The target is an EthD domain-containing protein from leotiomyceta, possibly just one domain of it.

Target sequence: MIRLGIYVKRHPSLTSEEFHERWSKVHGVLVKGWLAEKGIYRYTQYHTPPEMTSQTLGIHDGAGILDFDGHAEVTVPNIDVLKKLVEDNFFSEFAKPDEAALVDLSSVMRTIGYEEIHIDQGKVIEI

Starting minibinder sequence: NNEEARRRAQRLLEEIFELIRKFRRYIKRLLKDPDAAKDPKGRKQIKFARRAIRELKEEAIEIAREMRKAQ

Predicted complex (target, then binder):
């Protein structure tokens, strides 16, 4: 399984609260049915608002905290799934324009890799 | 505060209604094209758009409930 990570800062016109609400309640709702139908195995939103970082200030000295408002992750069986996703008219008509209103597109950074699950839900997984 | 939360919720509702209108136009285009309406891909696209409309309406109801609570 291939995992794509997409790290973003919010669009400059949005507060942190606006970004996280809109991402969850609008963008996520807009895309999740389409993503599932197109063969996305897993889609997650990882929300990193400033108050989450504040909760860990006794645990770390602040070093190494990535400066993003969040990241989306998609897991796919192969790269052709991602290719077909961006070629679909739904992407160009709905998903991409909504992303442009939600995200500072110049901030987007990506990772592509694979996932090994060694513990899941507190249980050791043999791989 | 309540007034700021209400203004935020109002903006979200406006965006949801605009997206629902876009999906309705998209469905209308697909149904008017006889080749798209007969194509399994076209039928799946109509299904996605109808699901999106239903879920956006459900989200709009929740946001409206939250706005009343904030007053």
């Amino acid at each position: 399984m291939i995992r794509l990570g997409i790290y973003v800062k919010r669009h400059p016109s949005l507060t942190s609260e606006e970004f996280h609400e809109r991402w969850s309640k609008v963008h996520g709702v807009l895309v999740k049915g389409w993503l599932a139908e197109k063969g996305i195995y897993r889609y997650t939103q990882y929300h990193t608002p400033p108050e989450m970082t504040s909760q860990t200030l006794g645990i770390h000295d602040g070093a190494g905290i990535l400066d993003f408002d969040g990241h989306a992750e998609v897991t796919v069986p192969n790269i052709d799934v991602l290719k077909k996703l961006v070629e679909d008219n739904f992407f160009s008509e709905f998903a991409k324009p909504d992303e442009a209103a939600l995200v500072d597109l110049s901030s987007v950074m990506r990772t592509i890799g694979y996932e090994e699950i060694h513990i899941d839900q507190g249980k050791v997984i043999e791989i | 505060n309540n007034e700021e939360a209400r203004r935020r919720a109002q903006r979200l509702l406006e965006e949801i209604f605009e997206l629902i209108r876009k999906f309705r136009r998209y469905i209308k285009r697909l149904l008017k094209d006889p080749d798209a309406a007969k194509d399994p891909k076209g039928r799946k696209q109509i299904k996605f758009a109808r699901r999106a409309i239903r879920e956006l309406k459900e989200e709009a109801i929740e946001i409206a409930r939250e706005m009343r609570k904030a007053q």

All structures and binding effects described here are computed rather than measured, so they may be mistaken.

What happens when the binder takes the edit L to F at position 19, in its first helix?

The predicted stability of the complex stays about the same. L19 rests against the target's L30, and the larger ring keeps that contact while also reaching V26 and D98. Elsewhere, the binder's R8 loses its salt bridge to target E17. The wider reach brings no net gain, and the starting design remains the incumbent.

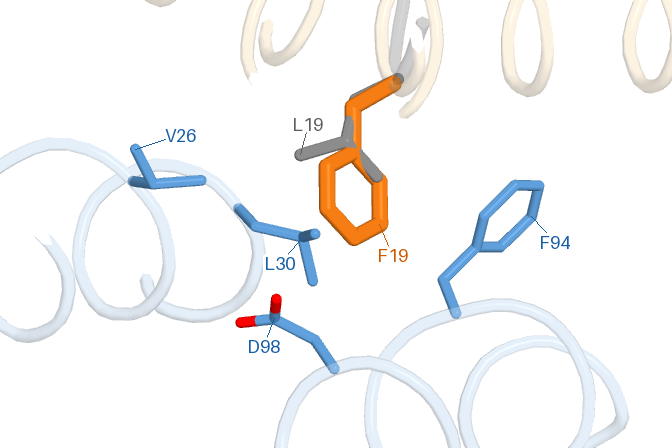
L to F at position 19, with the old side chain in gray, the new one in orange, and target residues V26, L30, F94 and D98 in blue. Throughout, dashed lines are the polar contacts of just the one model drawn; the description keeps to bonds found in a majority of the models.

How does the design fare with E to Q at position 59, in the third helix?

It is far more likely to bind, by the model, and becomes the incumbent. E59 lies against the target's K25. Glutamine, whose neutral amide can donate a hydrogen bond, stays there, bonds to the K25 backbone and also meets V29. Meanwhile, binder Y26, Q45 and L56 lose contacts with target E93, D88 and V29, respectively. This mixed exchange does not by itself explain so large a gain.

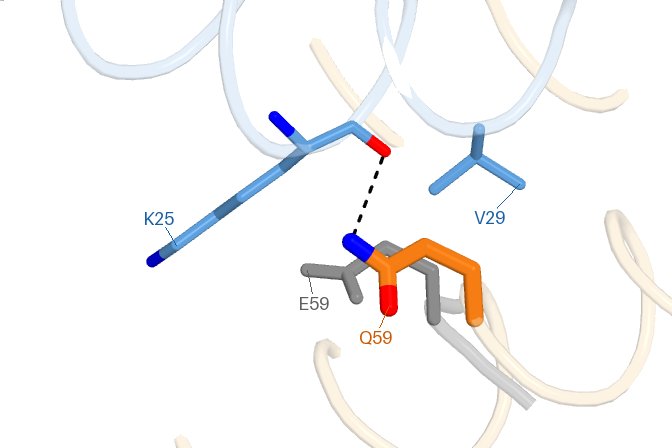
E to Q at position 59, beside target K25 and V29.

What comes of L to F at position 12, in the first helix?

This edit is predicted to destabilize the complex greatly, so it is dropped. Phenylalanine touches the same target residues as leucine, namely E21, R22 and V26, and the only visible loss is the packing of binder R8 against target E21. The contacts leave the size of the setback unexplained.

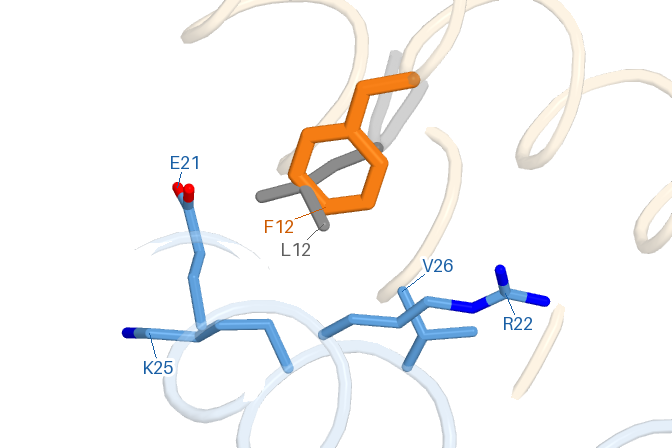
L to F at position 12, with target E21, R22, K25 and V26.

And E to L at position 15, a turn along the same helix?

By the model, the design is about as likely to bind as the incumbent, which stays. E15 both lies against the target's R22 and forms a salt bridge with it. Leucine keeps only the packing, while binder L56 regains target V29. The charge pair seems dispensable, as salt bridges exposed to water often are.

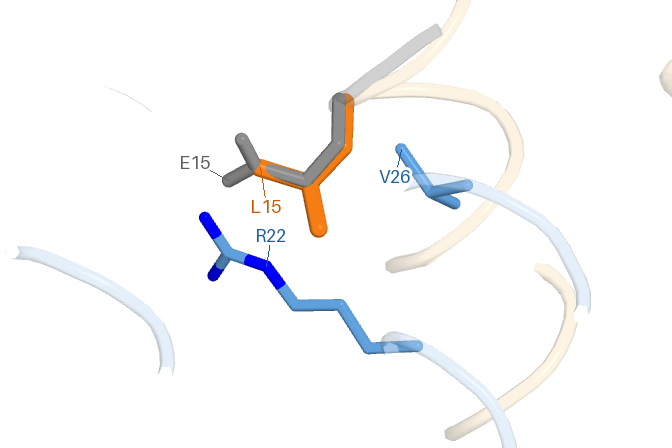
E to L at position 15, near target R22 and V26.

What does F to I at position 48, in the third helix, do?

It is predicted to stabilize the complex and is carried forward alongside Q59. The phenylalanine sits against target G33, W34 and F90, whereas isoleucine meets W34, E37 and F90. The binder's R51 now reaches target G33 and forms a salt bridge with E37, and binder Y26 recovers target E93. Perhaps the smaller, branched side chain covers the aromatic patch while letting its neighbors settle closer.

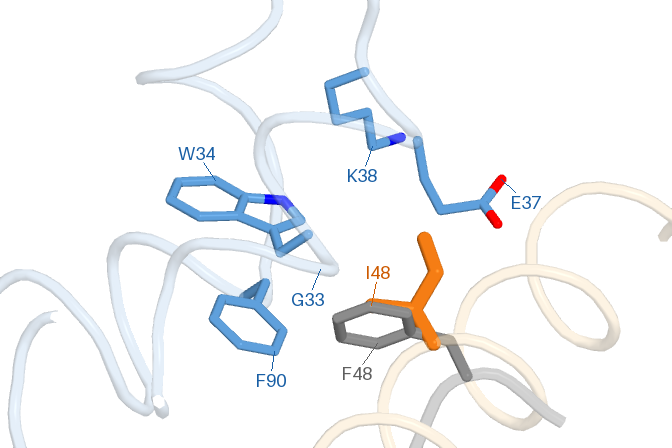
F to I at position 48, among target G33, W34, E37, K38 and F90.

What if E to L at position 15 is paired with F to L at position 23, both in the first helix?

Together they make binding more likely, by the model, and both enter the incumbent. L15 replaces a salt bridge to target R22 with packing and removes a negative charge near target D98. L23 keeps the ring's contacts with target F90 and F94 but gives up L30. On the third helix, binder K44 meets target E37, and binder Q45 hydrogen bonds to target D88 and the F90 backbone.

The edit at 15 makes no difference alone in an earlier design, which hints at a role for position 23. Since L23 is not tested alone, the credit stays with the pair.

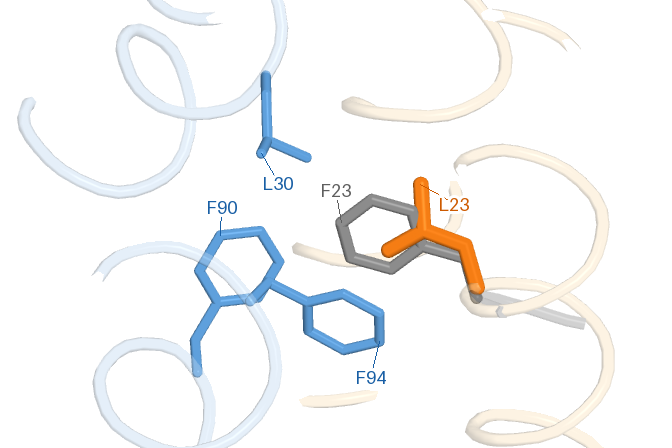
F to L at position 23, with target L30, F90 and F94.

How does the complex respond to L to Y at position 12?

Its predicted stability hardly moves, and L12 is retained. Tyrosine keeps leucine's contacts with target E21, R22 and V26 and adds a hydrogen bond to E21. Binder R8 stops packing against that glutamate, while binder A52 gains target F90. The hydroxyl may offset whatever a ring costs here, which would account for the difference from phenylalanine.

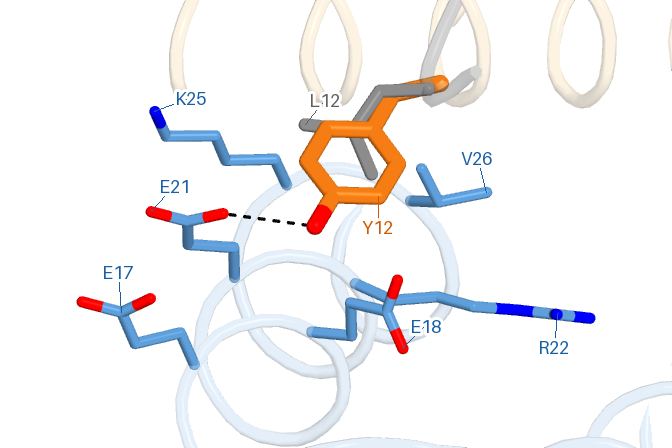
L to Y at position 12, with target residues including E21, R22 and V26.

What is the effect of L to D at position 15 together with A to S at position 49?

The pair is predicted neither to stabilize nor to destabilize the complex, and is not kept. Aspartate stays against target R22 and restores a salt bridge, again suggesting that this charge pair offers little over simple packing. In the third helix, position 49 only grazes target F90, whether it holds alanine or serine.

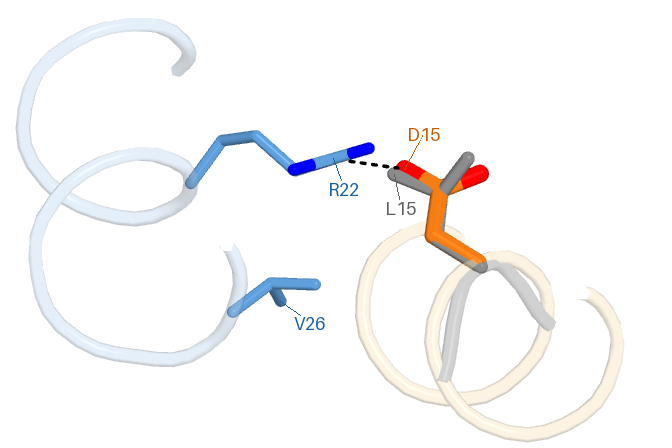
L to D at position 15, beside target R22 and V26.

Where does Q to A at position 59 leave the design?

It is about as likely to bind as before, by the model, so Q59 stays. Alanine still touches target V29 but loses both the packing and the backbone hydrogen bond at K25. Binder L12 and I63 pick up contact with that lysine, possibly compensating, while binder R11 loses its salt bridge to target E18. The glutamine's hydrogen bond appears inessential in this incumbent.

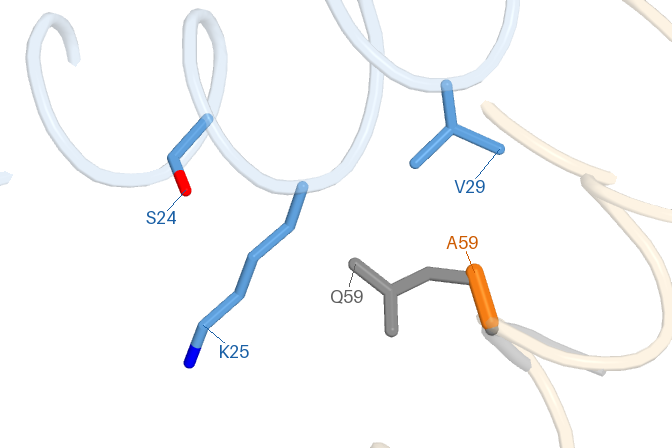
Q to A at position 59, with target S24, K25 and V29.

What about L to M at position 15 combined with R to I at position 51?

No real change in stability is predicted, and neither edit is adopted. Methionine lies along target R22 as leucine does. In the third helix, position 51 trades target G33 for E37, and binder E55 gains K32 on the target. Against that, binder L12 loses target V26, and binder Q59 loses its bond to the target backbone. These shifts may simply cancel.

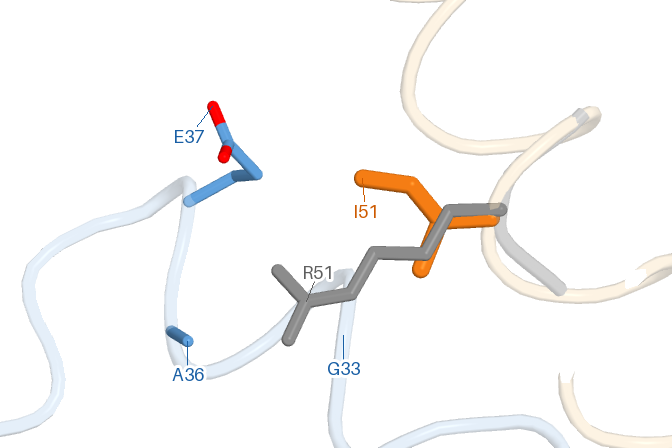
R to I at position 51, near target G33, A36 and E37.

How do L to N at position 12 and L to Y at position 56 work out together?

The modelled likelihood of binding is essentially level, and the incumbent stands. The smaller, polar N12 keeps only target V26. In the third helix, where L56 touches just target V29, tyrosine also reaches V26 and L30 and hydrogen bonds to their backbones. Binder I63 gains target K25, but binder L19 loses target L30 and binder Q59 loses its backbone bond. A gain from one edit could be hiding a loss from the other.

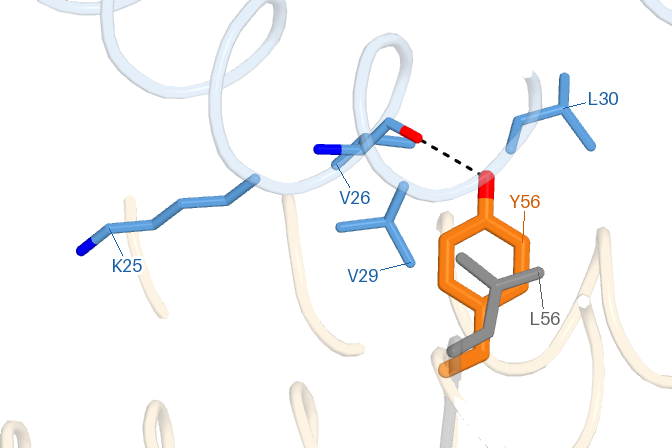
L to Y at position 56, with target K25, V26, V29 and L30.

What follows from E to S at position 55, in the third helix?

The complex is predicted to be about equally stable, and the edit is set aside. E55 only skims target V29, K32 and G33, and serine skims V29 alone, while binder A52 gains target F90. A side chain this peripheral probably has little to lose by shrinking.

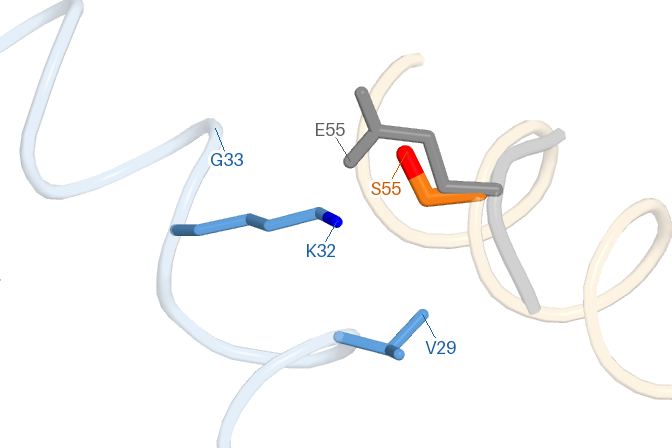
E to S at position 55, near target V29, K32 and G33.

And if the edit is E to N at position 55?

Binding is no more or less likely, by the model, so E55 remains. Asparagine removes the charge and keeps the same glancing contacts. Binder L12 and A52 gain target K25 and F90, respectively, and binder Q59 loses its backbone bond. Taken with serine, this suggests that a negative charge near target K32 adds little.

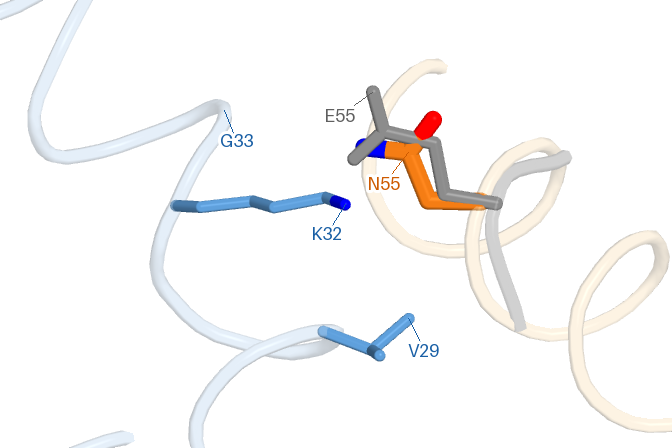
E to N at position 55, with target V29, K32 and G33.

What happens with Q to E at position 59, which restores the starting residue?

Predicted stability is roughly unchanged, and the incumbent keeps Q59. Glutamate lies against target K25 and V29 without the backbone hydrogen bond, and binder R11 loses its salt bridge to target E18. The contacts do not explain why undoing a large gain costs so little. The edits adopted in between may have made the binder less dependent on this position.

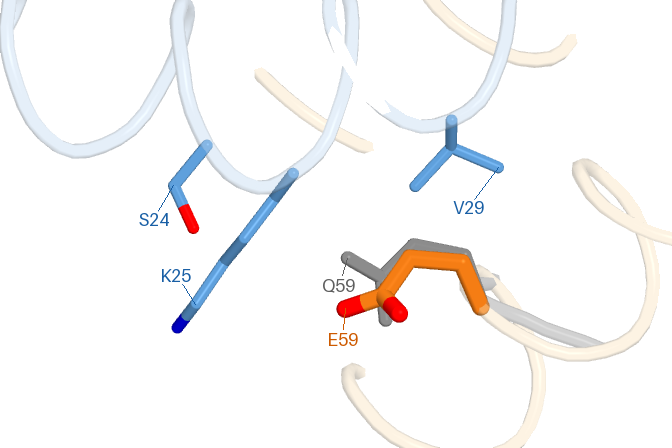
Q to E at position 59, beside target S24, K25 and V29.

How does L to I at position 19 compare with the incumbent?

The two are about equally likely to bind, by the model, and leucine stays. Isoleucine branches closer to the backbone but still meets target L30. Binder L12 loses target V26, and binder Q59 loses its backbone bond. With leucine, isoleucine and phenylalanine all comparable, this position seems to accept varied hydrophobic shapes.

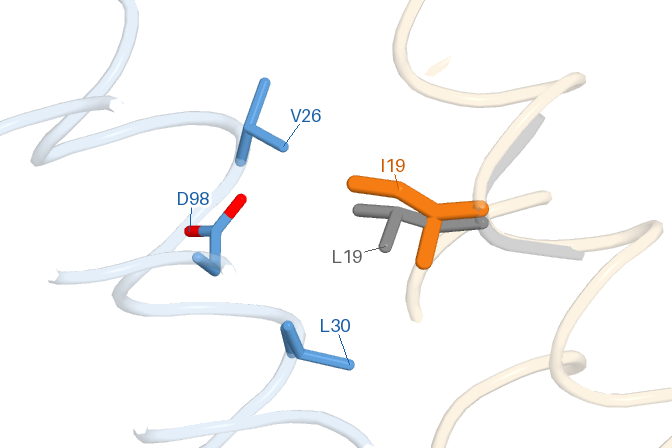
L to I at position 19, with target V26, L30 and D98.

What does the model make of R to K at position 11, in the first helix?

It predicts a complex of similar stability, and R11 is kept. Arginine forms a salt bridge with target E18, whereas the shorter lysine has the same charge but finds no lasting partner on the target. That bridge therefore seems to contribute little.

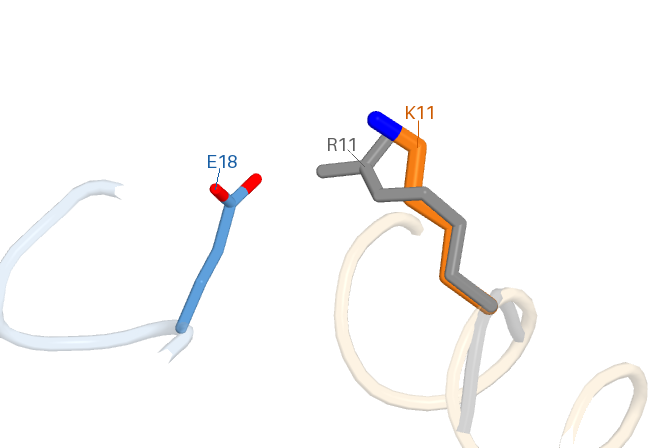
R to K at position 11, near target E18.

What results from K to L at position 44, in the third helix?

The edit has no appreciable effect on predicted stability and is not carried forward. K44 leans on target E37 and hydrogen bonds to its backbone. Leucine's side chain cannot make that bond and scarcely reaches E37, so these contacts appear to be optional.

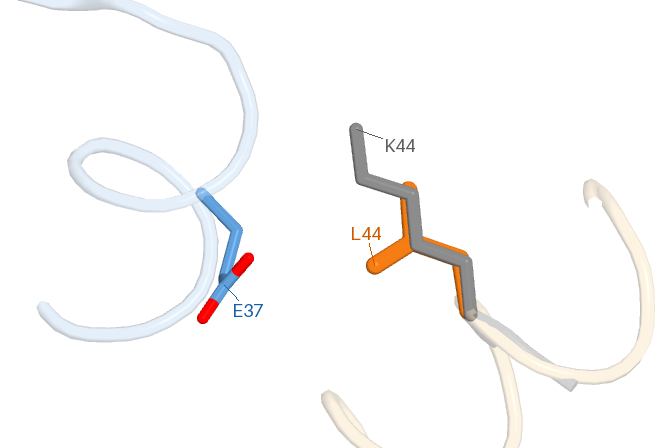
K to L at position 44, beside target E37.

How does the design fare with L to K at position 56?

It is far less likely to bind, by the model, and L56 stays. Leucine sits against target V29, but with lysine the model cannot place the binder reliably, so there are no new contacts to read. A plausible cause is the cost of pushing a charge against the nonpolar V26, V29 and L30 of the target, close to its positive K25. Uncharged tyrosine is tolerated here, at least alongside the edit at position 12.

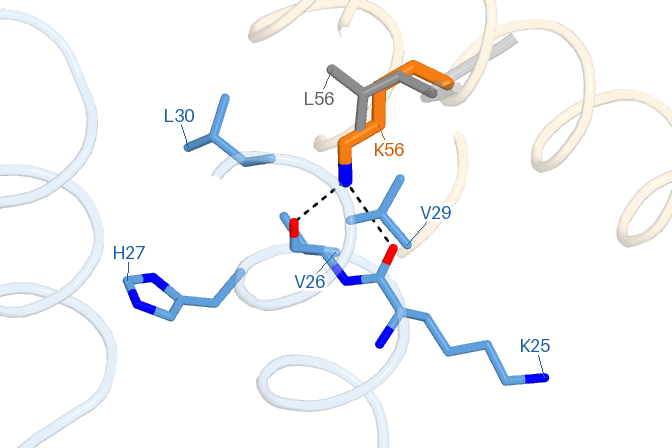
L to K at position 56, with target K25, V26, H27, V29 and L30.

Which design comes out best overall?

It is the one carrying E to L at position 15, F to L at position 23, F to I at position 48 and E to Q at position 59. By the model, it is far more likely to bind than the starting design, and its interface is predicted with confidence.

Final binder sequence: NNEEARRRAQRLLELIFELIRKLRRYIKRLLKDPDAAKDPKGRKQIKIARRAIRELKEQAIEIAREMRKAQ

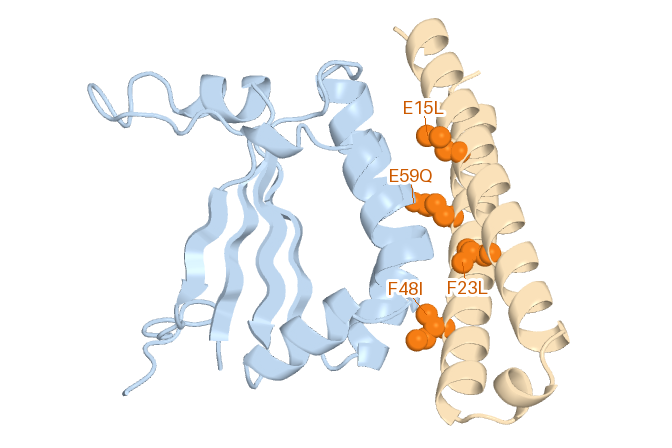
The whole final complex, with the target in pale blue, the binder in pale orange and the side chains that differ from the start as orange spheres.

So what does this target want from a binder?

The predictions favor a hydrophobic face of mostly medium-sized aliphatic side chains, spread over the first and third helices. Binder L12, I16, L19 and L56 cover the target's V26, V29 and L30, while binder L23, Y26 and I48 meet its aromatic W34, F90 and F94. Isoleucine is preferred to phenylalanine at 48, and leucine at 23 is favored in combination with leucine at 15. Glutamine suits position 59, next to target K25, although alanine and glutamate do about as well once the other edits are in place.

Around this core, binder R8, R29 and K47 pair with the target's acidic E21, E93 and E37, and binder Q45 hydrogen bonds to target D88, though none of these is tested by an edit. Binder positions 11, 15, 44, 49, 51 and 55 tolerate the replacements tried, and an added salt bridge or hydrogen bond is no guarantee of a predicted gain. What the predictions most clearly disfavor is phenylalanine at position 12 and lysine at position 56.